# Designing a minibinder for a hydrogenase maturation protease

How can a small protein cover a surface where greasy side chains lie beside negative charges? This site on a bacterial hydrogenase maturation protease mixes leucine, isoleucine and valine with glutamate and aspartate. Nonpolar groups gain from burial, whereas charged groups need water or a polar partner.

The target sequence is: MIKRALKPSAARVLVIGFGNPGRRDDGLGPAAAERLRSRRLRGVSTDADYQLNIEDALAVSRHDVVVFVDAARNLRKPYAFTPVRAAAALPPMSHTLGPEAVLAVAAELYGRTPEAWLLAIRGHRWTLGEGLSDKAEKNLALALGFLGTFLKEVRP

The starting binder, a leading loop followed by two helices, is: RRRRFDSTADDDAERLRDMLPVFPALVAAIERRSGNPGSPRYRYLVSLLDRLEPQIIRLRARMAR

Modelled complex:
């Protein structure tokens, strides 16, 4: 017996962490995504990469809620959680895509944009080398605690 | 979908698989805007295509052996 029409209408969530693990705390985004992945939360997909790419627009367009996770240099708090909107005016011919540009590409190519957020996590060390600083580890733990709560509210 | 920081043949195949569907969508979007080729949005889409195509070619070449 084949079950069809049981496709759930529950929100599909994507968490994308980006940054360079070879630059100390610039690895906070990928680290967050990987730690969240290990929790195997239902309805939550995770992705980690050095940077955002054009193909992320497809993934983004197929989800209801997207959380971008990145390291931040200029935060006074351990983390910030802010809405992200598709860029109205596309940036100059840049080879680096930001979350706003990825959303704009998703809208243009696929006609869809999700509810989108940026989880910016305060980093402290940016030199060559692997491994998060102790302060970044603490900030990451706080940010993931918050994110876990947010995800439960989105996906009860 | 999920990406690793590995540089293996499996990683290349996964990247190619993710990138291939973007190409026709991007071409279609450019064609929809071809009546206004001076627009910032049209030029941006063309720049994205210019970035995507060589990556696909390089990935295919690396996988061909």
């Amino acid at each position: 017996m084949i079950k069809r029409a049981l496709k759930p209408s529950a929100a599909r969530v994507l968490v994308i962490g980006f940054g360079n693990p070879g630059r100390r705390d610039d690895g906070l985004g990928p680290a967050a995504a990987e730690r969240l992945r290990s929790r195997r939360l239902r309805g939550v997909s995770t992705d980690a990469d050095y940077q955002l790419n054009i193909e992320d627009a497809l993934a983004v367009s197929r989800h209801d809620v997207v959380v971008f996770v990145d390291a931040a240099r200029n935060l006074r708090k351990p983390y910030a959680f802010t809405p992200v909107r598709a860029a109205a005016a596309l940036p100059p011919m840049s080879h680096t895509l930001g979350p706003e540009a990825v959303l704009a590409v998703a809208a243009e190519l696929y006609g869809r944009t999700p509810e989108a957020w940026l989880l910016a996590i305060r980093g402290h060390r940016w030199t060559l080398g692997e491994g998060l600083s102790d302060k970044a580890e603490k900030n990451l733990a706080l940010a993931l605690g918050f994110l876990g709560t947010f995800l439960k509210e989105v996906r009860p | 979908r999920r990406r690793r920081f590995d540089s293996t043949a499996d990683d290349d195949a996964e990247r190619l698989r993710d990138m291939l569907p973007v190409f026709p969508a991007l071409v279609a979007a450019i064609e929809r805007r071809s009546g206004n080729p001076g627009s910032p949005r049209y030029r941006y889409l063309v720049s994205l295509l210019d970035r995507l195509e060589p990556q696909i070619i390089r990935l295919r070449a690396r996988m061909a052996r």

All structures and binding outcomes here come from computation and have not been measured. Each round mutates the best binder so far, called the incumbent, and is compared with it.

## 1. What does Tyr44Phe do?

It outperforms the starting design in silico by a wide margin and becomes the incumbent. On the binder's second helix, tyrosine touches only target Leu90, while phenylalanine also reaches Ala89, Ala104, Val105 and Glu108. Removing the hydroxyl probably lets the ring settle into this largely nonpolar patch.

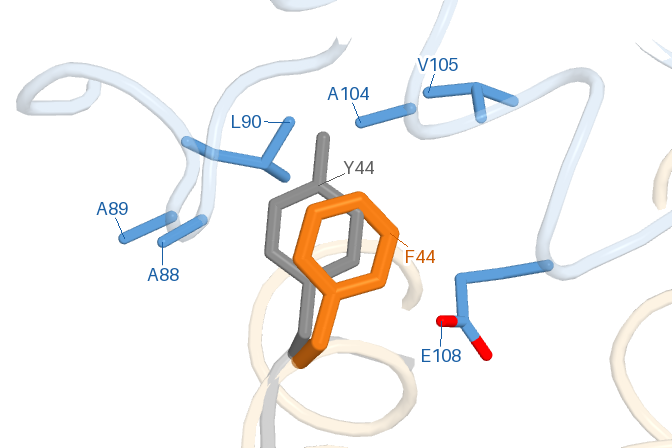
Tyr44Phe, with the old binder overlaid on the new pose, shows the old side chain in gray, the new in orange, and target residues including Leu90, Ala104 and Val105 in blue. In every panel, a dashed line is a polar contact in that particular model; the discussion ignores those that don't recur across predictions.

## 2. How does Arg51Asp fare?

The mutation is predicted to be harmful and is dropped. From the second helix, binder Arg51 lies against target Ile54, Met93 and Leu97 and hydrogen-bonds to the backbone of Pro91, Pro92 and His95. Aspartate, short and unable to donate those bonds, finds no lasting partner.

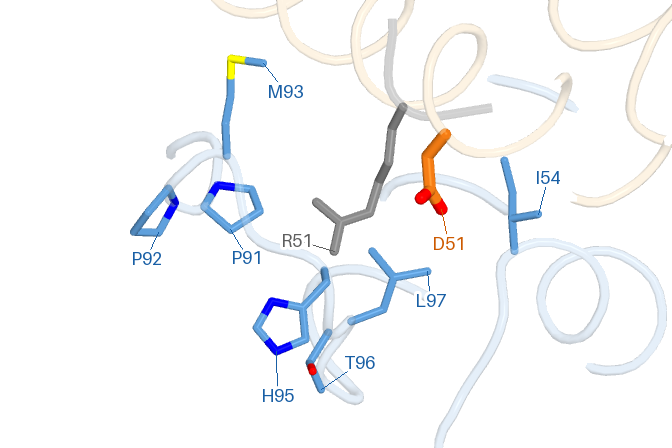
Arg51Asp is shown beside target Ile54, Pro91, Pro92 and His95.

## 3. What comes of Arg1Gly, Arg2Tyr and Arg41Ala together?

The combination underperforms in silico, so the incumbent stays. In the binder's loop, where neither arginine has a steady contact, Gly1 grazes target Thr46 and Asp47, and Tyr2 meets target Arg37. Binder position 41 loses its salt bridge to target Glu108, and the pose shifts. No single mutation can be blamed.

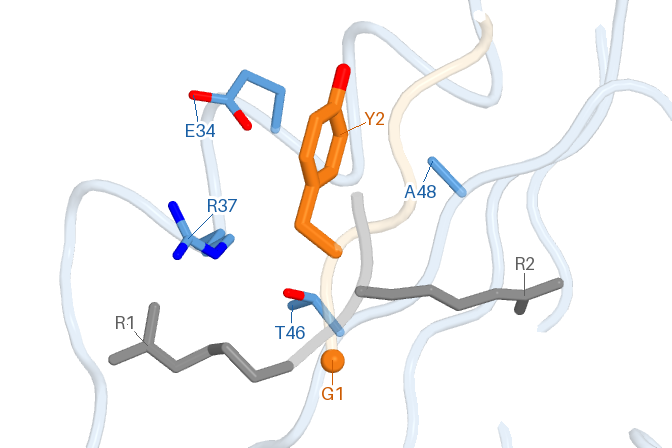
Arg1Gly and Arg2Tyr appear near target Glu34, Arg37 and Thr46, with the old binder overlaid on the new pose.

## 4. What about Arg51Glu?

It underperforms badly in silico and is discarded. Glutamate hydrogen-bonds to target His95 but gives up arginine's other contacts, and the binder moves. In this incumbent, an acid seems a poor substitute for a donor facing backbone carbonyls.

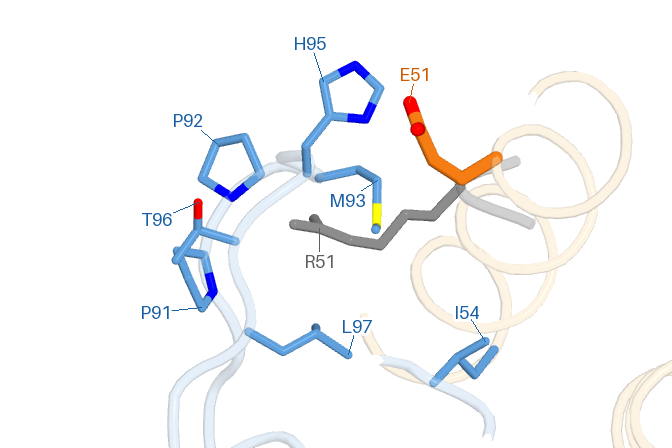
Arg51Glu is drawn with target Pro91, Pro92, Met93 and His95.

## 5. How does Leu48Met compare?

Methionine is predicted to be harmful, and leucine stays. Binder Leu48, on the second helix, touches target Ile54, Leu90, Val105 and Leu109, whereas methionine keeps only Ile54. Both are nonpolar, so shape or flexibility may explain the difference.

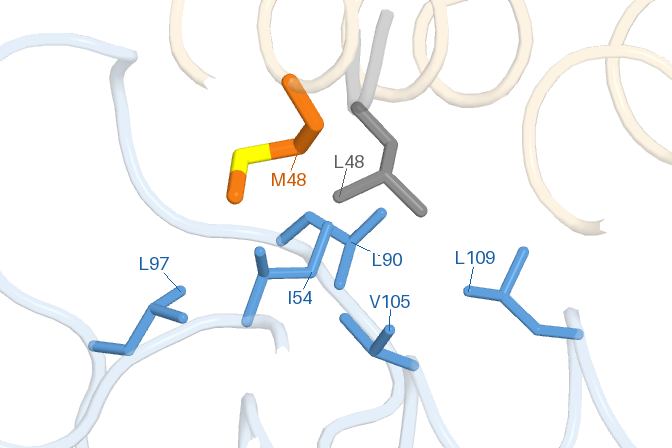
Leu48Met is shown among target Ile54, Leu90, Val105 and Leu109.

## 6. What happens with Arg2Lys, Val22Arg and Leu48Glu?

This set is predicted to be very harmful and is rejected. The variant cannot be placed reliably, so its contacts are unknown. In the incumbent, binder Arg2 has no steady partner, Val22 rests against target Glu55, and Leu48 occupies a nonpolar patch. Burying a charge there could be costly, but that mutation is not tested alone.

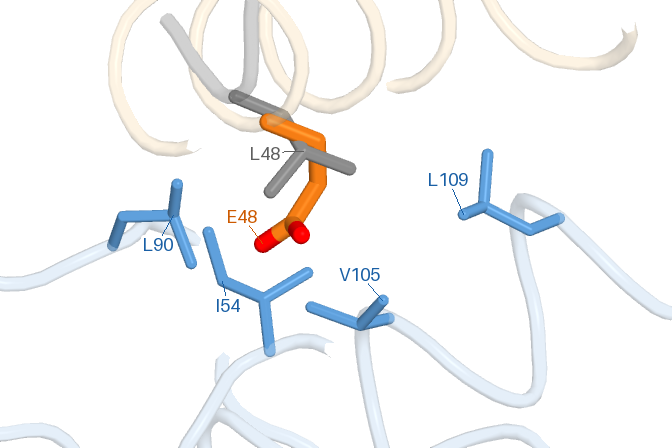
Leu48Glu is overlaid on the earlier pose near target Ile54, Leu90, Val105 and Leu109.

## 7. How do Arg1Gly, Arg3Asn and Leu48Ala fare together?

They outperform the incumbent in silico, and all are carried forward. Replacing unengaged arginines, binder Gly1 brushes target Thr46 and Asp47, and Asn3 hydrogen-bonds to target Glu34. The new alanine keeps target Ile54 and trades leucine's other partners for Met93.

The pose shifts, and the backbone of binder Arg2 now bonds to target Asp47 and Ala48. Pairing with this strand may contribute, although the mutations' effects cannot be separated.

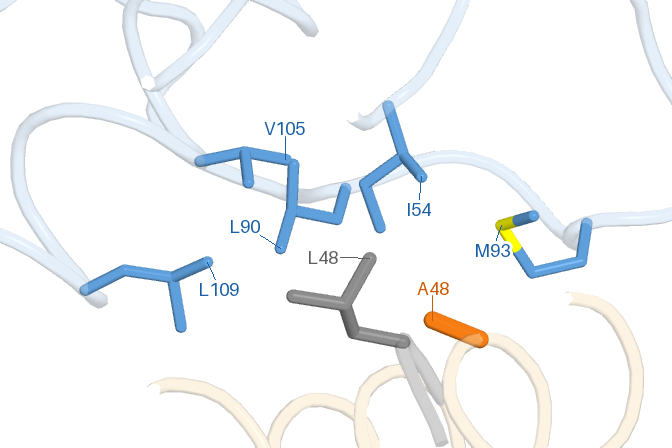
Leu48Ala appears with target Ile54, Leu90, Met93 and Val105.

## 8. What does Arg4Asp do?

It underperforms in silico and is not kept. In the binder's loop, Arg4 pairs its backbone with target Ala48 and forms a salt bridge with target Asp49. Aspartate holds neither contact, plausibly because like charges repel, and the neighboring binder residues Arg2 and Asn3 also lose hydrogen bonds.

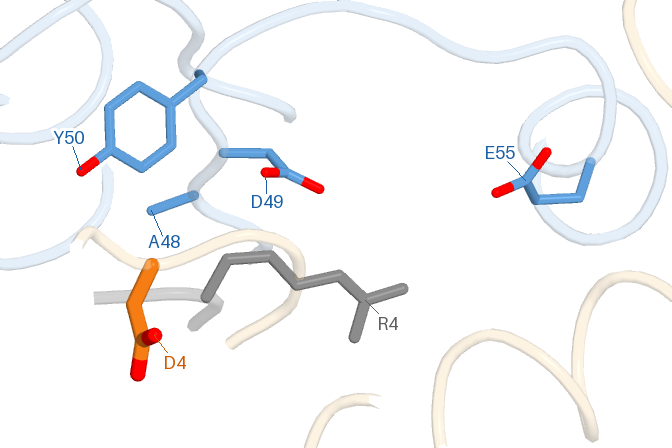
Arg4Asp is drawn beside target Ala48, Asp49 and Tyr50.

## 9. What follows from Leu26Glu, Arg32Gln and Arg41Glu?

The variant underperforms severely in silico, leaving the incumbent in place. No dependable pose emerges. Beforehand, binder Leu26 touches target Leu109, Arg32 bonds to the backbone of target Glu108, and Arg41 pairs with that glutamate's charge. Acids facing a leucine and a glutamate look unfavorable, but their shares of the loss are unknown.

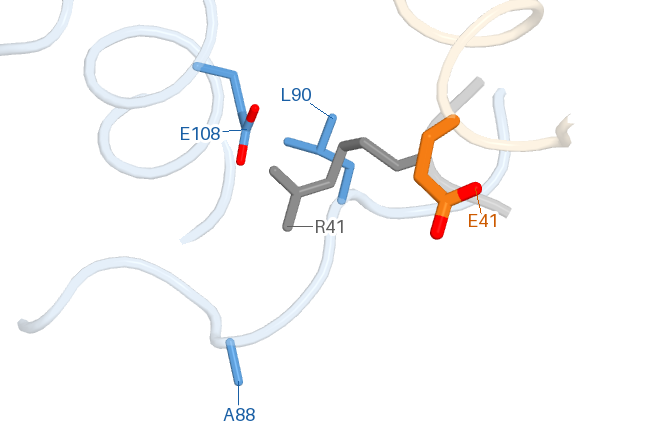
Arg41Glu is shown near target Ala88, Leu90 and Glu108.

## 10. How does Arg51Glu fare in the current incumbent?

This time it is predicted to be harmless but no improvement, so arginine stays. Since round 7, binder Arg51 contacts only target Met93, and glutamate still rests there, though without the backbone hydrogen bond. The mutation apparently has less to disrupt than in round 4.

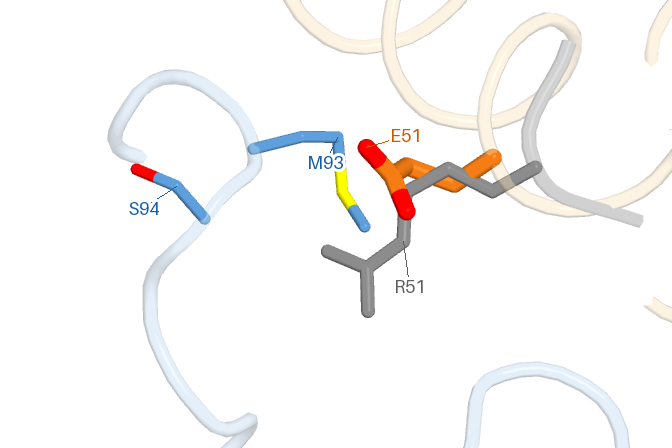
Arg51Glu appears beside target Met93 and Ser94.

## 11. What is the effect of Phe44Lys?

Lysine is predicted to be strongly harmful and is dropped. It touches target Leu90 and bonds to its backbone, but loses the ring's contacts with target Met93 and Val105. The hydrogen bond probably cannot repay lost packing and a charge in nonpolar surroundings.

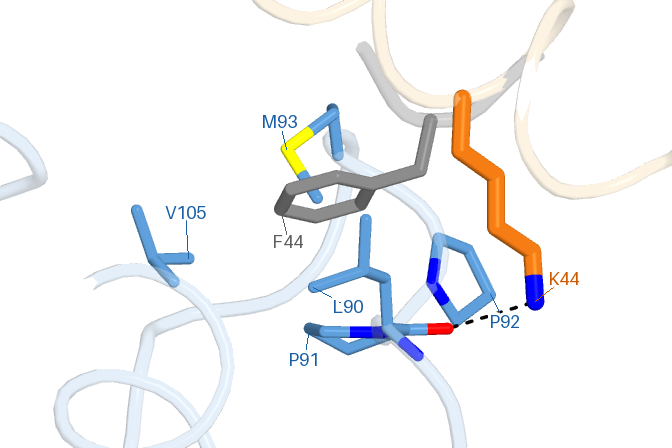
Phe44Lys is drawn with target Leu90, Met93 and Val105.

## 12. How does Arg41His compare?

The two designs are about level in silico, and the incumbent stays. On the second helix, histidine still touches target Leu90 but loses arginine's backbone bond to target Ala88 and salt bridge to Glu108. Those polar contacts seem to bring little net benefit.

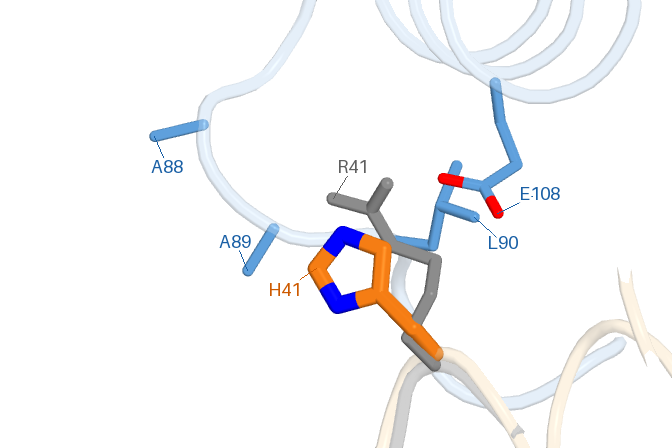
Arg41His is shown with target Ala88, Leu90 and Glu108.

## 13. What is the effect of Phe44Met?

Methionine is predicted to be helpful and joins the incumbent. It keeps target Leu90 and exchanges Met93 and Val105 for Ala104 and Glu108. Elsewhere, binder Arg15 gains a salt bridge to target Asp49, and binder Asp50 and Arg51 reach target Met93 and Ile54, respectively. A flexible nonpolar chain here may let the binder seat itself better.

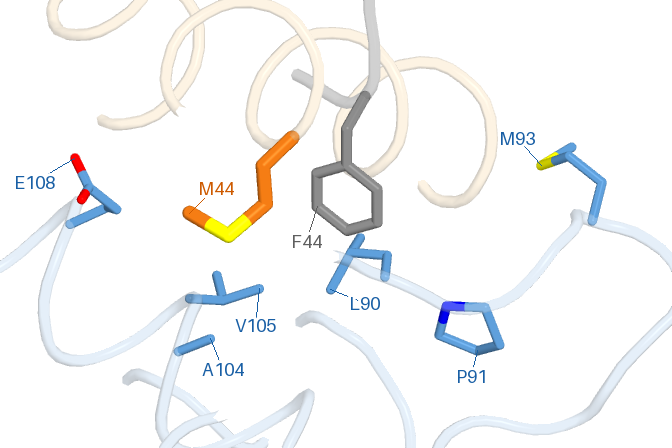
Phe44Met appears among target Leu90, Met93, Ala104 and Glu108.

## 14. What do Ala25Val, Leu26Ala and Arg33Leu do together?

These first-helix mutations underperform in silico and are set aside. Binder Val25 keeps target Leu109 and adds Tyr110, but binder Ala26 now scarcely reaches Leu109. Position 33 loses its salt bridge to target Glu108. Either loss could outweigh the added packing.

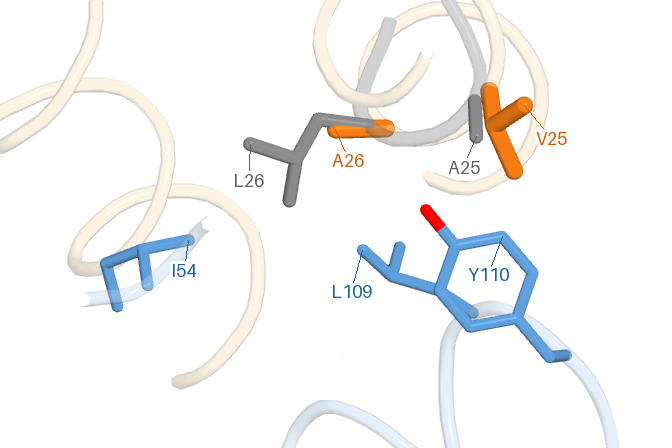
Ala25Val and Leu26Ala are drawn near target Ile54, Leu109 and Tyr110.

## 15. What happens with Asp6Asn, Arg15Leu and Pro54Leu?

Together they are predicted to be very harmful, and none is kept. Binder position 6 has no steady contact either way, while the previously unengaged position 54 now meets target Met93. Binder Leu15 only skims target Glu55 and lacks arginine's salt bridge to Asp49, which is one possible cause.

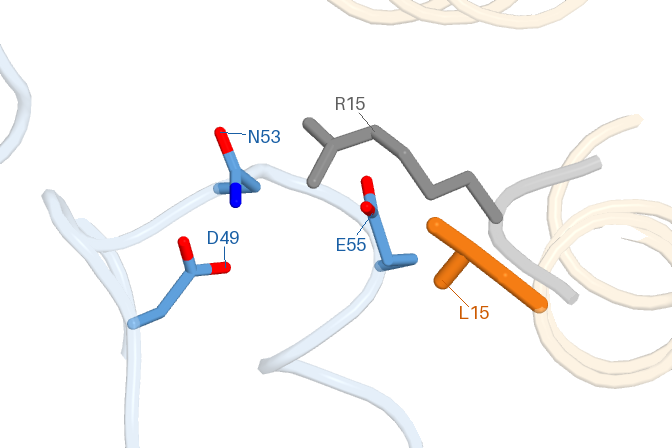
Arg15Leu is shown beside target Asp49, Asn53 and Glu55.

## 16. How does Arg41Ala fare alone?

It outperforms the incumbent in silico and is adopted. Alanine gives up the salt bridge but still touches target Glu108, which binder Leu45 now reaches too. A small side chain may let the helix sit more comfortably. The same mutation belongs to a losing set in round 3, with different companions and a different incumbent.

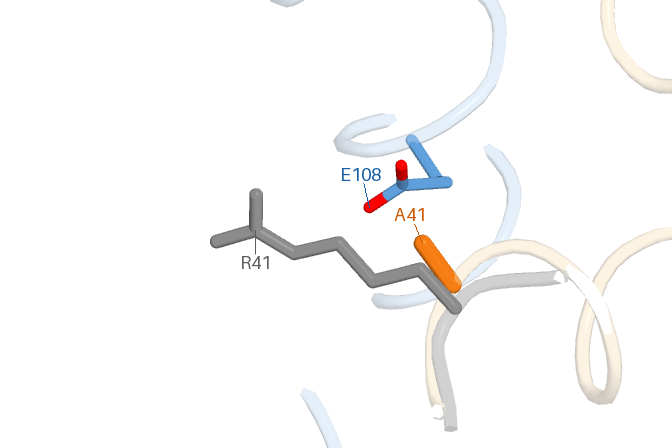
Arg41Ala appears next to target Glu108.

## 17. How does Arg15Leu fare alone?

It underperforms in silico, so arginine remains. The binder's first helix loses its salt bridge to target Asp49, and leucine finds no replacement partner, suggesting that this charge pair matters. The steeper fall in round 15 may reflect the accompanying mutations or the earlier incumbent.

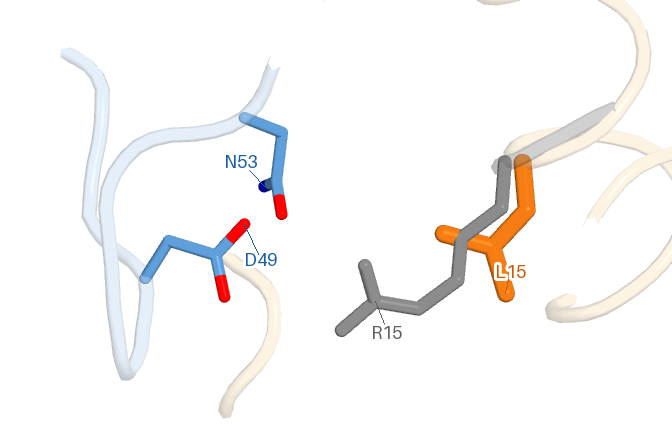
Arg15Leu is drawn with target Asp49 and Asn53.

## 18. What does Arg43Lys do?

It makes no clear difference in silico, and the incumbent stands. Neither side chain at this second-helix position holds on to the target, and the charge is unchanged.

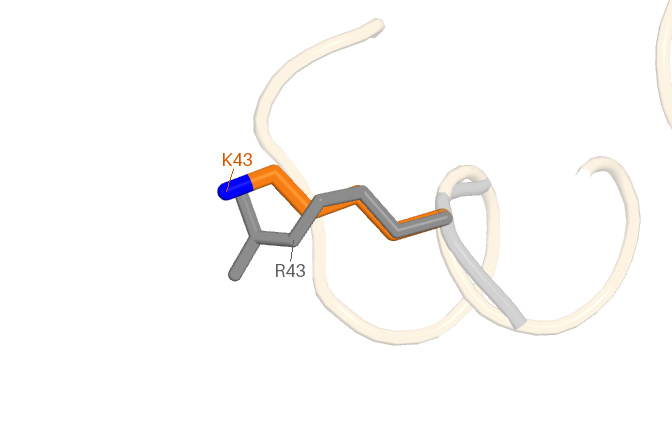
Arg43Lys is shown with no target residue near enough to draw.

## What does this target want from a binder?

The best design comes from round 16 and far outperforms the start in silico, with a confidently predicted interface. It carries Arg1Gly, Arg3Asn, Arg41Ala, Tyr44Met and Leu48Ala.

Its sequence is: GRNRFDSTADDDAERLRDMLPVFPALVAAIERRSGNPGSPAYRMLVSALDRLEPQIIRLRARMAR

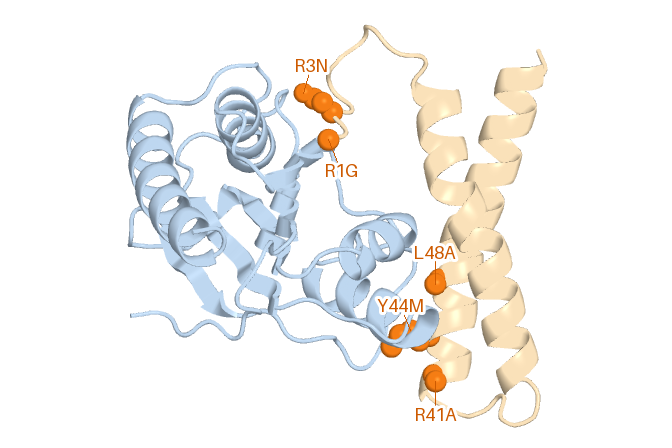
The whole final complex shows the target in pale blue and the binder in pale orange, with side chains that differ from the start as orange spheres.

On the binder's second helix, the predictions favor a nonpolar residue at position 44, facing target Leu90 and Ala104. Phenylalanine improves on tyrosine, and methionine later improves on phenylalanine. Alanine is favored at 41 and accommodated at 48, though never tested alone there. Arginine suits 51 when it can reach the backbone of target Pro91, Pro92 and His95.

Near target Asp49, the predictions favor arginine at binder positions 4 and 15. The binder's loop pairs with the target strand, with Asn3 bonding to target Glu34 and the untested Phe5 packing alongside. On the first helix, the modelled contacts support keeping Leu26 against target Leu109 and Arg33 against target Glu108, although both are changed only in combinations.

The predictions argue against lysine at binder position 44, aspartate at 4 and, depending on the pose, acids at 51. Combined mutations also cast suspicion on acids at 26, 41 and 48. Each salt bridge deserves its own test, since losing the one at 15 is predicted to be harmful, while the best design does without the one at 41.